Designing a minibinder against a DUF433 domain-containing protein

The target, a DUF433 domain-containing protein from Planctomycetota (possibly one domain of it): MTAAIIDRGRGPEIAGTRITVFDVLDYVQAGWDDKGIAVVLSLGTDQVRAAREYIENHPAEIQAGFQRIKERIGRGNPPEVQAKLAAARAKLRARLERARQNGGQGNGNAEHPG

The starting design, a 72-residue minibinder: MSERQRELAEDMREIVRIAFPDTPPEDVNFIVFLALLREVFGEDELFNEYFPGNELERHILADRLYRAVIEQ

Folding the sequences together gives this model.
């Protein structure tokens, strides 16, 4: 069956998925082969191929859209969002540190069974 | 998904909502979600302790987190 590329307002995406060709391009540029991309993104190899063909056939469109995404990522978040990201990281670090000190994931009887 | 993974998905859902208040969560691209996830963890050491596995397995888990966030 032939995979289709459609556009629902996020740019070209693989029909029936939430994966855009930009997501596939990101992995291609990182050096992943088609099998790895398909496994990670839960795609068929025909879907990865369709995304690659779209990229090859629309280079100006895809480069412009990808650049916009990269610019948004590189611009970063406003200070209030940065503070929430730092707090989320600190919360996860504290959780991890507590688990390591208790020698386990749960609480109660954190004794070694073996 | 493990309890740790569910907690992370909830944290990332909130972070996505805060970072992109005018964008429905289902419209956030995976590449953007990955950037936020990396920013929250800062380094792979924290991620590796929570999601042990090789590089492929970690990306599979990142996709599972993404799906949980955008499908809420």
């Amino acid at each position: 069956m032939t995979a289709a590329i459609i556009d629902r307002g996020r740019g070209p995406e693989i029909a029936g998925t939430r994966i855009t060709v930009f997501d596939v391009l990101d992995y291609v540029q990182a050096g992943w082969d088609d099998k790895g991309i398909a496994v990670v993104l839960s795609l068929g190899t025909d879907q990865v191929r369709a995304a690659r063909e779209y990229i090859e056939n629309h280079p100006a469109e895809i480069q412009a859209g990808f650049q916009r995404i990269k610019e948004r990522i590189g611009r970063g978040n406003p200070p209030e969002v940065q503070a929430k990201l730092a707090a989320a990281r600190a919360k996860l670090r504290a959780r991890l540190e507590r688990a390591r000190q208790n020698g386990g994931q749960g609480n109660g009887n954190a004794e070694h069974p073996g | 998904m493990s309890e740790r993974q569910r907690e992370l998905a909830e944290d990332m859902r909130e972070i996505v909502r805060i970072a992109f208040p005018d964008t429905p969560p289902e419209d956030v691209n995976f590449i953007v979600f990955l950037a936020l996830l990396r920013e929250v963890f800062g380094e792979d050491e924290l991620f590796n302790e929570y999601f042990p596995g090789n590089e492929l397995e970690r990306h599979i888990l990142a996709d599972r987190l993404y799906r949980a966030v955008i499908e809420q």

The site had two main regions. One combined target Tyr27, Trp32, Val40 and Leu41 with acidic Asp23 and Asp26 and the loop residues Arg10 and Arg18. The other was a helical stretch where target Leu85, Leu92 and Leu96 lay among lysines and arginines. All structures and binding outcomes here were computed, not measured. Below, target residues are labelled as such, and the rest belong to the binder.

1. Here's my read on Arg4 to Lys, Val32 to Glu and Tyr50 to Leu: probably no real difference in predicted affinity. Glu32 in helix 2 gained a salt bridge to target Arg72, but Phe20 lost contact with that arginine, perhaps offsetting it. Leu50 met target Leu96 as the tyrosine had, and position 4 stayed off the interface. The start remained the working design.

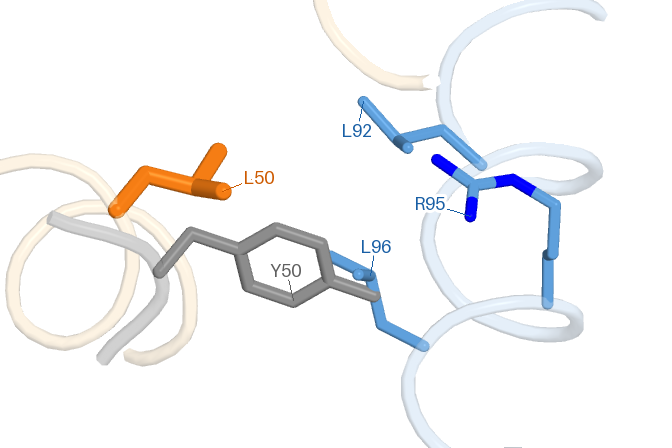
Tyr50 to Leu, with the old side chain gray, the new one orange, and target Leu92, Arg95 and Leu96 blue. The close-ups each come from a single predicted structure, whose polar contacts are dashed; the description keeps to bonds found in a majority of the models.

2. The predicted outcome of Arg4 to Thr, Leu8 to Trp and Tyr66 to Asp was a loss of binding. Asp66 in helix 4 turned a glancing contact into a salt bridge with target Arg18, while Trp8 only grazed the target and Thr4 made no lasting contact. The contacts don't readily explain the loss. The candidate was dropped.

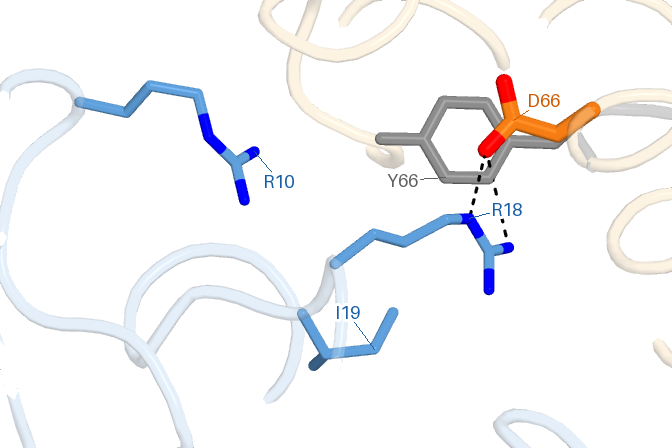
Tyr66 to Asp, with target Arg10, Arg18 and Ile19.

3. With Ile15 to Met, Glu26 to Lys and Asp63 to Phe, the target was predicted to be held more tightly. Phe63 in helix 4 kept the aspartate's contacts with target Val40 and Leu41 and added target Ile19 and Ser42. A ring plausibly suited this greasy patch better than a carboxylate. Met15 reached target Ala88 as well as Leu85, while Lys26 put a like charge near target Arg18. All three entered the working design, their separate effects unknown.

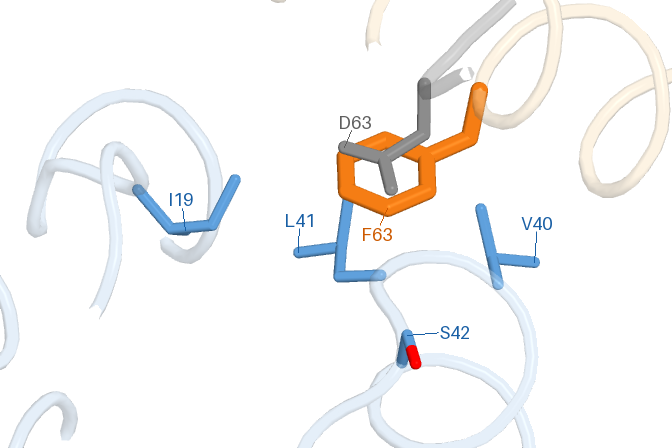
Asp63 to Phe, with target Ile19, Val40, Leu41 and Ser42.

4. Consider Val32 to Glu, Tyr50 to Leu and Leu65 to Ile. Relative to the working design, predicted affinity was raised. Glu32 again paired with target Arg72, and Leu50 in helix 3 now touched target Leu92 as well as Leu96. Ile65 made no steady contact. The first two mutations had appeared in neutral candidate 1, so the accompanying changes may have mattered. All three were kept.

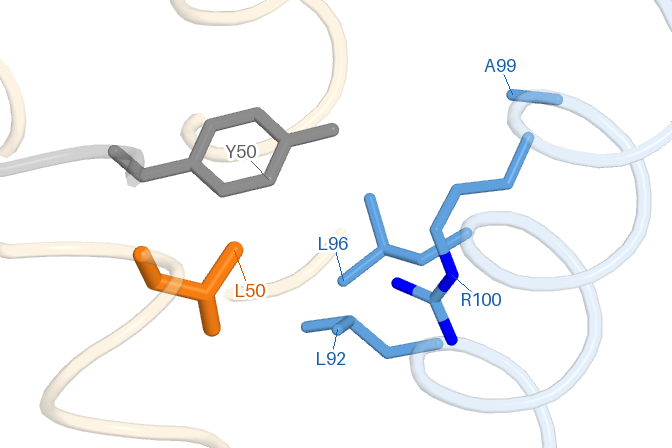
Tyr50 to Leu, with target Leu92, Leu96, Ala99 and Arg100.

5. My read on Leu8 to Met, Ala19 to Ser, Phe30 to Tyr and Leu50 to Phe: probably a loss in computed affinity. Tyr30 added a hydrogen bond to target Tyr27, Met8 settled against target Leu92 and Leu96, and Ser19 stayed marginal. Phe50, however, lost the leucine's contact with target Leu92, one possible cost. None was kept.

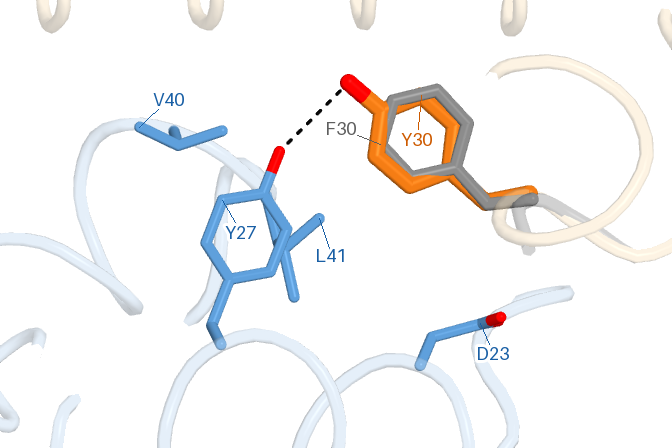
Phe30 to Tyr, with target Asp23, Tyr27, Val40 and Leu41.

6. The outcome of Glu3 to Gln, Leu34 to Met and Leu56 to Val was no real change in predicted binding. The smaller Val56 still rested on target Trp32, Met34 gave up contact with target Tyr27, and position 3 stayed clear. The Leu34 contact therefore seemed dispensable. The working design was unchanged.

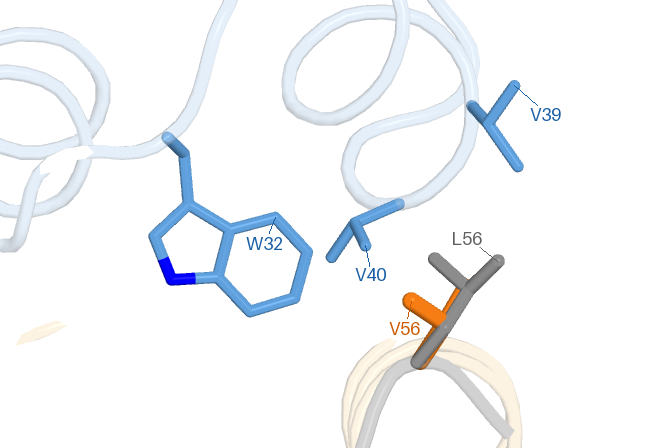
Leu56 to Val, with target Trp32, Val39 and Val40.

7. With Ala19 to Asn, Val28 to Tyr, Val40 to Glu and Phe63 to Met, the target was predicted to be held far more weakly. Met63 lost the ring's contacts with target Val40 and Ser42. Glu40 in helix 2 exchanged packing and a backbone hydrogen bond with target Arg89 for a salt bridge. Either could have hurt, despite a new hydrogen bond from Asn19 to target Asn77. Tyr28 remained peripheral. The set was discarded.

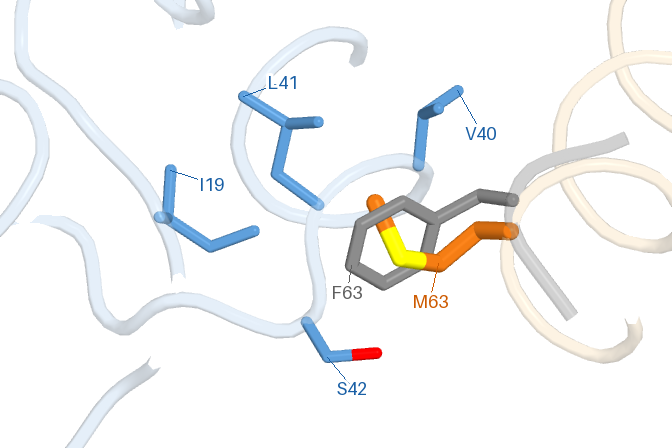
Phe63 to Met, with target Ile19, Val40, Leu41 and Ser42.

8. Consider Ala19 to Gly, Phe30 to Arg and Val40 to Glu. Modelled affinity was sharply lowered. Arg30 paired with target Asp26 but left target Leu41, and positions 30 and 31 both lost their backbone hydrogen bonds to target Asp23. Glu40 repeated its earlier exchange, and glycine may have loosened helix 1. The new salt bridges apparently could not compensate, and the working design stood.

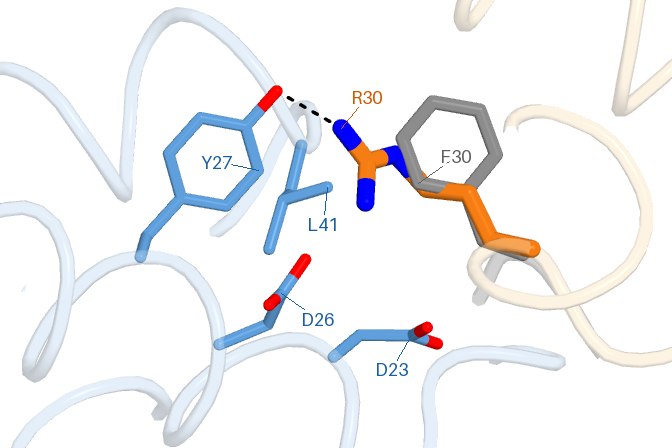
Phe30 to Arg, with target Asp23, Asp26, Tyr27 and Leu41.

9. Here's my read on Arg4 to Lys, Glu7 to Leu, Asp11 to Ala and Asn29 to Ser: probably a gain in predicted affinity. In helix 1, positions 7 and 11 gave up salt bridges to target Arg95, and Glu10 took over that pairing. Leu7 lay against target Arg95 and Leu96, Lys4 reached target Leu96, and Ala11 retained contact with target Leu92. Ser29 stayed marginal. A less polar helix face plausibly suited these leucines. All four were carried forward.

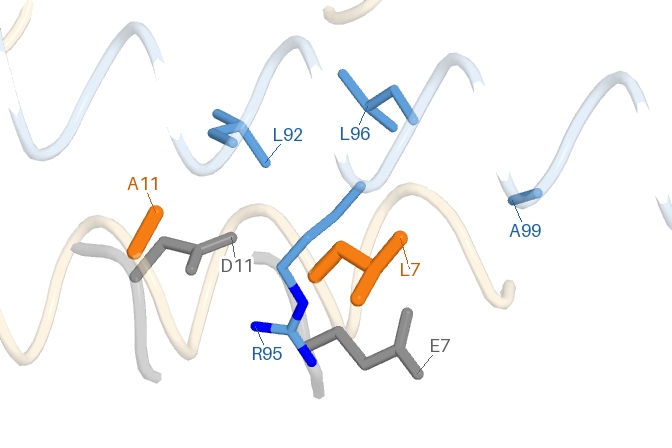
Glu7 to Leu and Asp11 to Ala, with target Leu92, Arg95, Leu96 and Ala99.

10. The computed outcome of Glu14 to Arg, Glu39 to Tyr, Phe41 to Trp and His59 to Trp was a large loss of binding. Arg14 replaced a salt bridge to target Lys91 with a like charge. Tyr39 lost the hydrogen bonds to target Asn77, and Trp59 lost the one to target Tyr27. Trp41 added contact with target Arg89, but bulk seemed a poor substitute for matched polar partners. All were dropped.

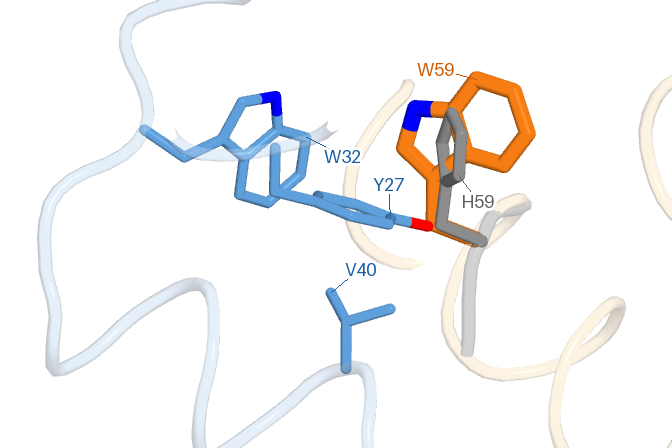
His59 to Trp, with target Tyr27, Trp32 and Val40.

11. With Ala11 to Leu, Glu49 to Trp and Glu55 to Trp, the expected hold on the target was far weaker. Trp49 traded a salt bridge with target Arg100 for contact with target Leu96, and Trp55 only brushed target Trp32, where the glutamate had packed. Leu11 added contact with target Lys91, though it may have crowded the interface. The working design stayed as it was.

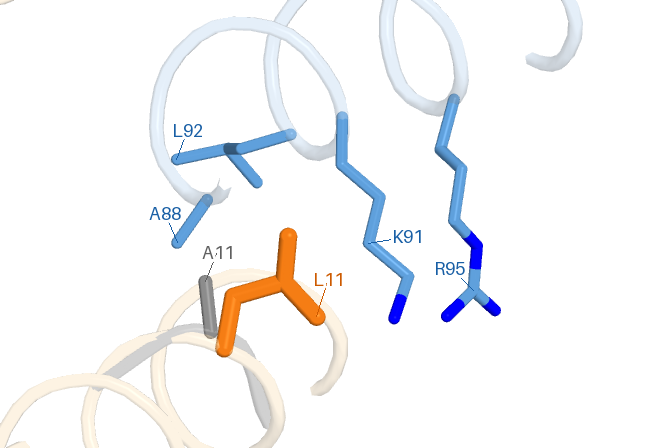
Ala11 to Leu, with target Ala88, Lys91, Leu92 and Arg95.

12. Consider Leu7 to Trp, Glu14 to Asp, Asp27 to Glu and Asp44 to Leu. Predicted affinity was lowered. The shorter Asp14 no longer reached target Lys91, and Leu44 could not pair with target Arg89. Loop residue 27 switched its salt bridge from target Arg18 to target Arg10 and lost its backbone hydrogen bond. These changes probably outweighed Trp7 reaching target Ala99. Nothing was adopted.

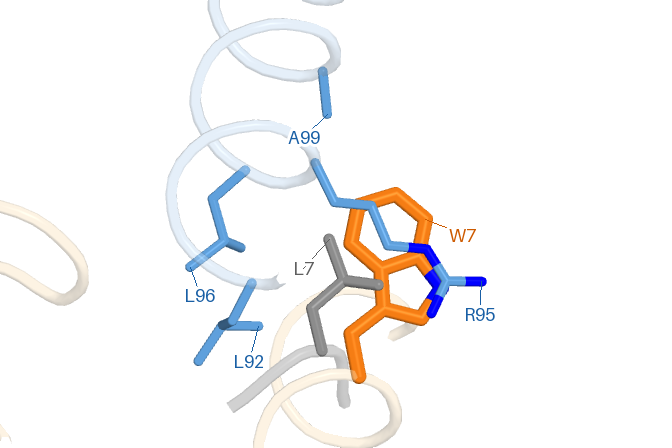
Leu7 to Trp, with target Leu92, Arg95, Leu96 and Ala99.

13. My read on Leu8 to Tyr, Glu14 to Tyr and Asp27 to Glu: probably a loss in modelled affinity. Tyr8 and Tyr14 leaned on target Leu92 and Ala88, respectively, but the salt bridges from position 14 to target Lys91 and from position 27 to target Arg18 disappeared again. That suggested at least one of them mattered. The candidate was set aside.

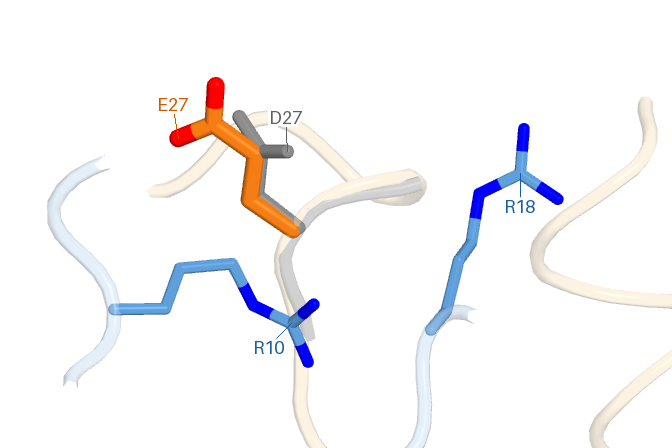
Asp27 to Glu, with target Arg10 and Arg18.

14. The predicted outcome of Val28 to Ala, Leu36 to Met and Glu49 to Pro was a loss of binding. Met36 came away from target Leu85, while Pro49 lost the salt bridge to target Arg100 and may have distorted helix 3. Position 28 stayed peripheral, and the pairing of Glu14 with target Lys91 also went. The working design was retained.

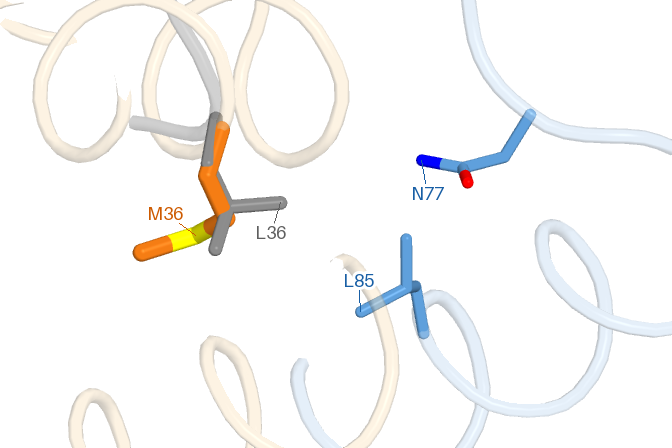
Leu36 to Met, with target Asn77 and Leu85.

15. With Val40 to Gln, Leu46 to Trp, Leu50 to Asp and Leu56 to Trp, the target was predicted to be held more weakly. Both tryptophans touched more of the target than the leucines had, and Asp50 paired with target Arg100. However, Asp50 also placed a charge against target Leu96, and Gln40 replaced the valine's packing and backbone bond to target Arg89 with a different hydrogen bond. Burying polar groups may have been costly. None was kept.

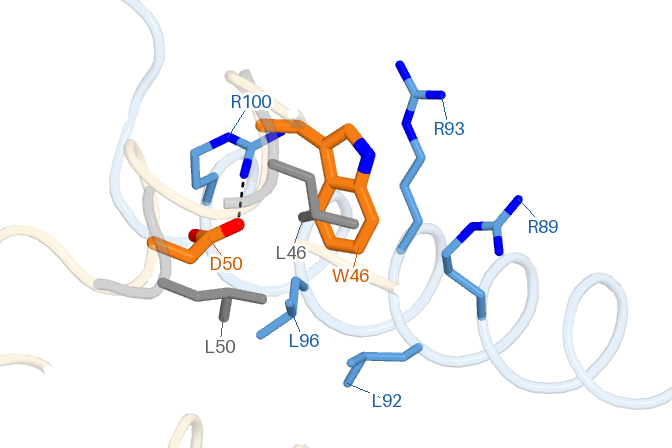
Leu46 to Trp and Leu50 to Asp, with target Arg89, Leu92, Arg93, Leu96 and Arg100.

16. Consider Glu10 to Arg, Asp27 to Tyr, Ile31 to Lys and Leu46 to Glu. Computed affinity was lowered. Lys31 gained a salt bridge to target Asp26, and Glu46 paired with target Arg89 and Arg93. Against that, Arg10 faced target Arg95 with a like charge, Tyr27 only skimmed target Arg10 and Arg18, and Phe30 lost its backbone bond to target Asp23. The losses apparently dominated, and the set was dropped.

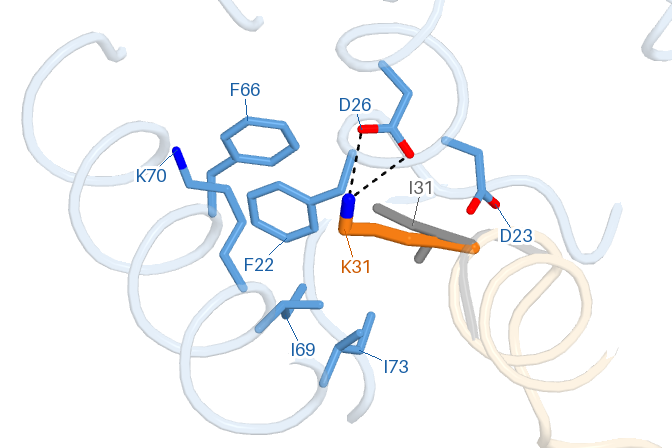
Ile31 to Lys, with target Asp23, Asp26, Phe66, Ile69 and Ile73 among the residues drawn.

17. Here's my read on Ile18 to Val, Glu32 to Tyr and Ile70 to Ser: probably no real difference in predicted affinity. Val18 preserved contact with target Lys84 and Leu85, while Ser70 let go of target Arg18. Tyr32 replaced the salt bridge with packing against target Ile69, Arg72 and Ile73, possibly an even trade. The working design was unchanged.

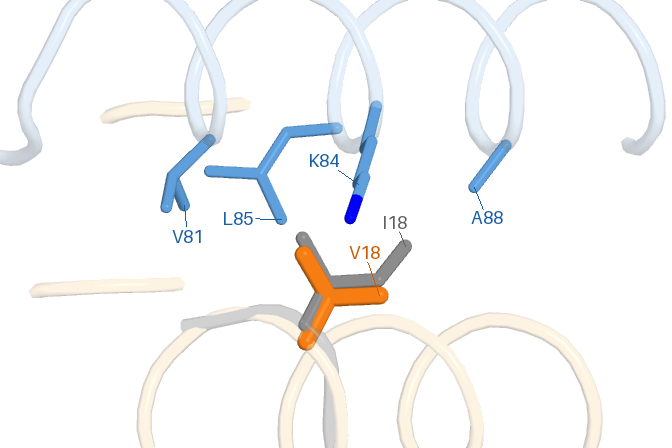
Ile18 to Val, with target Val81, Lys84, Leu85 and Ala88.

The best design overall was candidate 9, which also carried the mutations of candidates 3 and 4: MSEKQRLLAEAMREMVRIAFPDTPPKDVSFIEFLALLREVFGEDELFNELFPGNELERHILAFRIYRAVIEQ

It was predicted to bind far better than the start, and its interface was modelled with confidence.

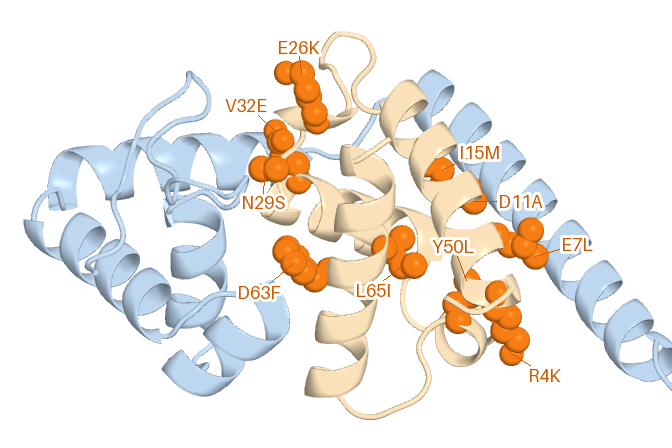
The final complex, with the target pale blue, the binder pale orange and side chains that differ from the start as orange spheres.

So what did this target want? Mutations always came in groups, so preferences at single positions are inferences. The predictions favored hydrophobic side chains along target Leu85, Leu92 and Leu96, supplied by Leu7, a small Ala11, Met15, Leu36, Val40, Phe41 and Leu50. Around target Leu41 they favored aromatic Phe30 and Phe63, with the backbone at positions 30 and 31 bonded to target Asp23.

Beside those patches, they favored well-placed acids: Glu10, Glu14, Asp27, Asp44 and Glu49, facing target Arg95, Lys91, Arg18, Arg89 and Arg100, respectively. His59 and Glu39 supplied hydrogen bonds to target Tyr27 and Asn77. Positions 18, 32 and 70 appeared more forgiving. The predictions argued against polar replacements for the binder's Val40, against swapping paired acids for bulky or positive residues, and against gaining a salt bridge at the expense of backbone hydrogen bonds.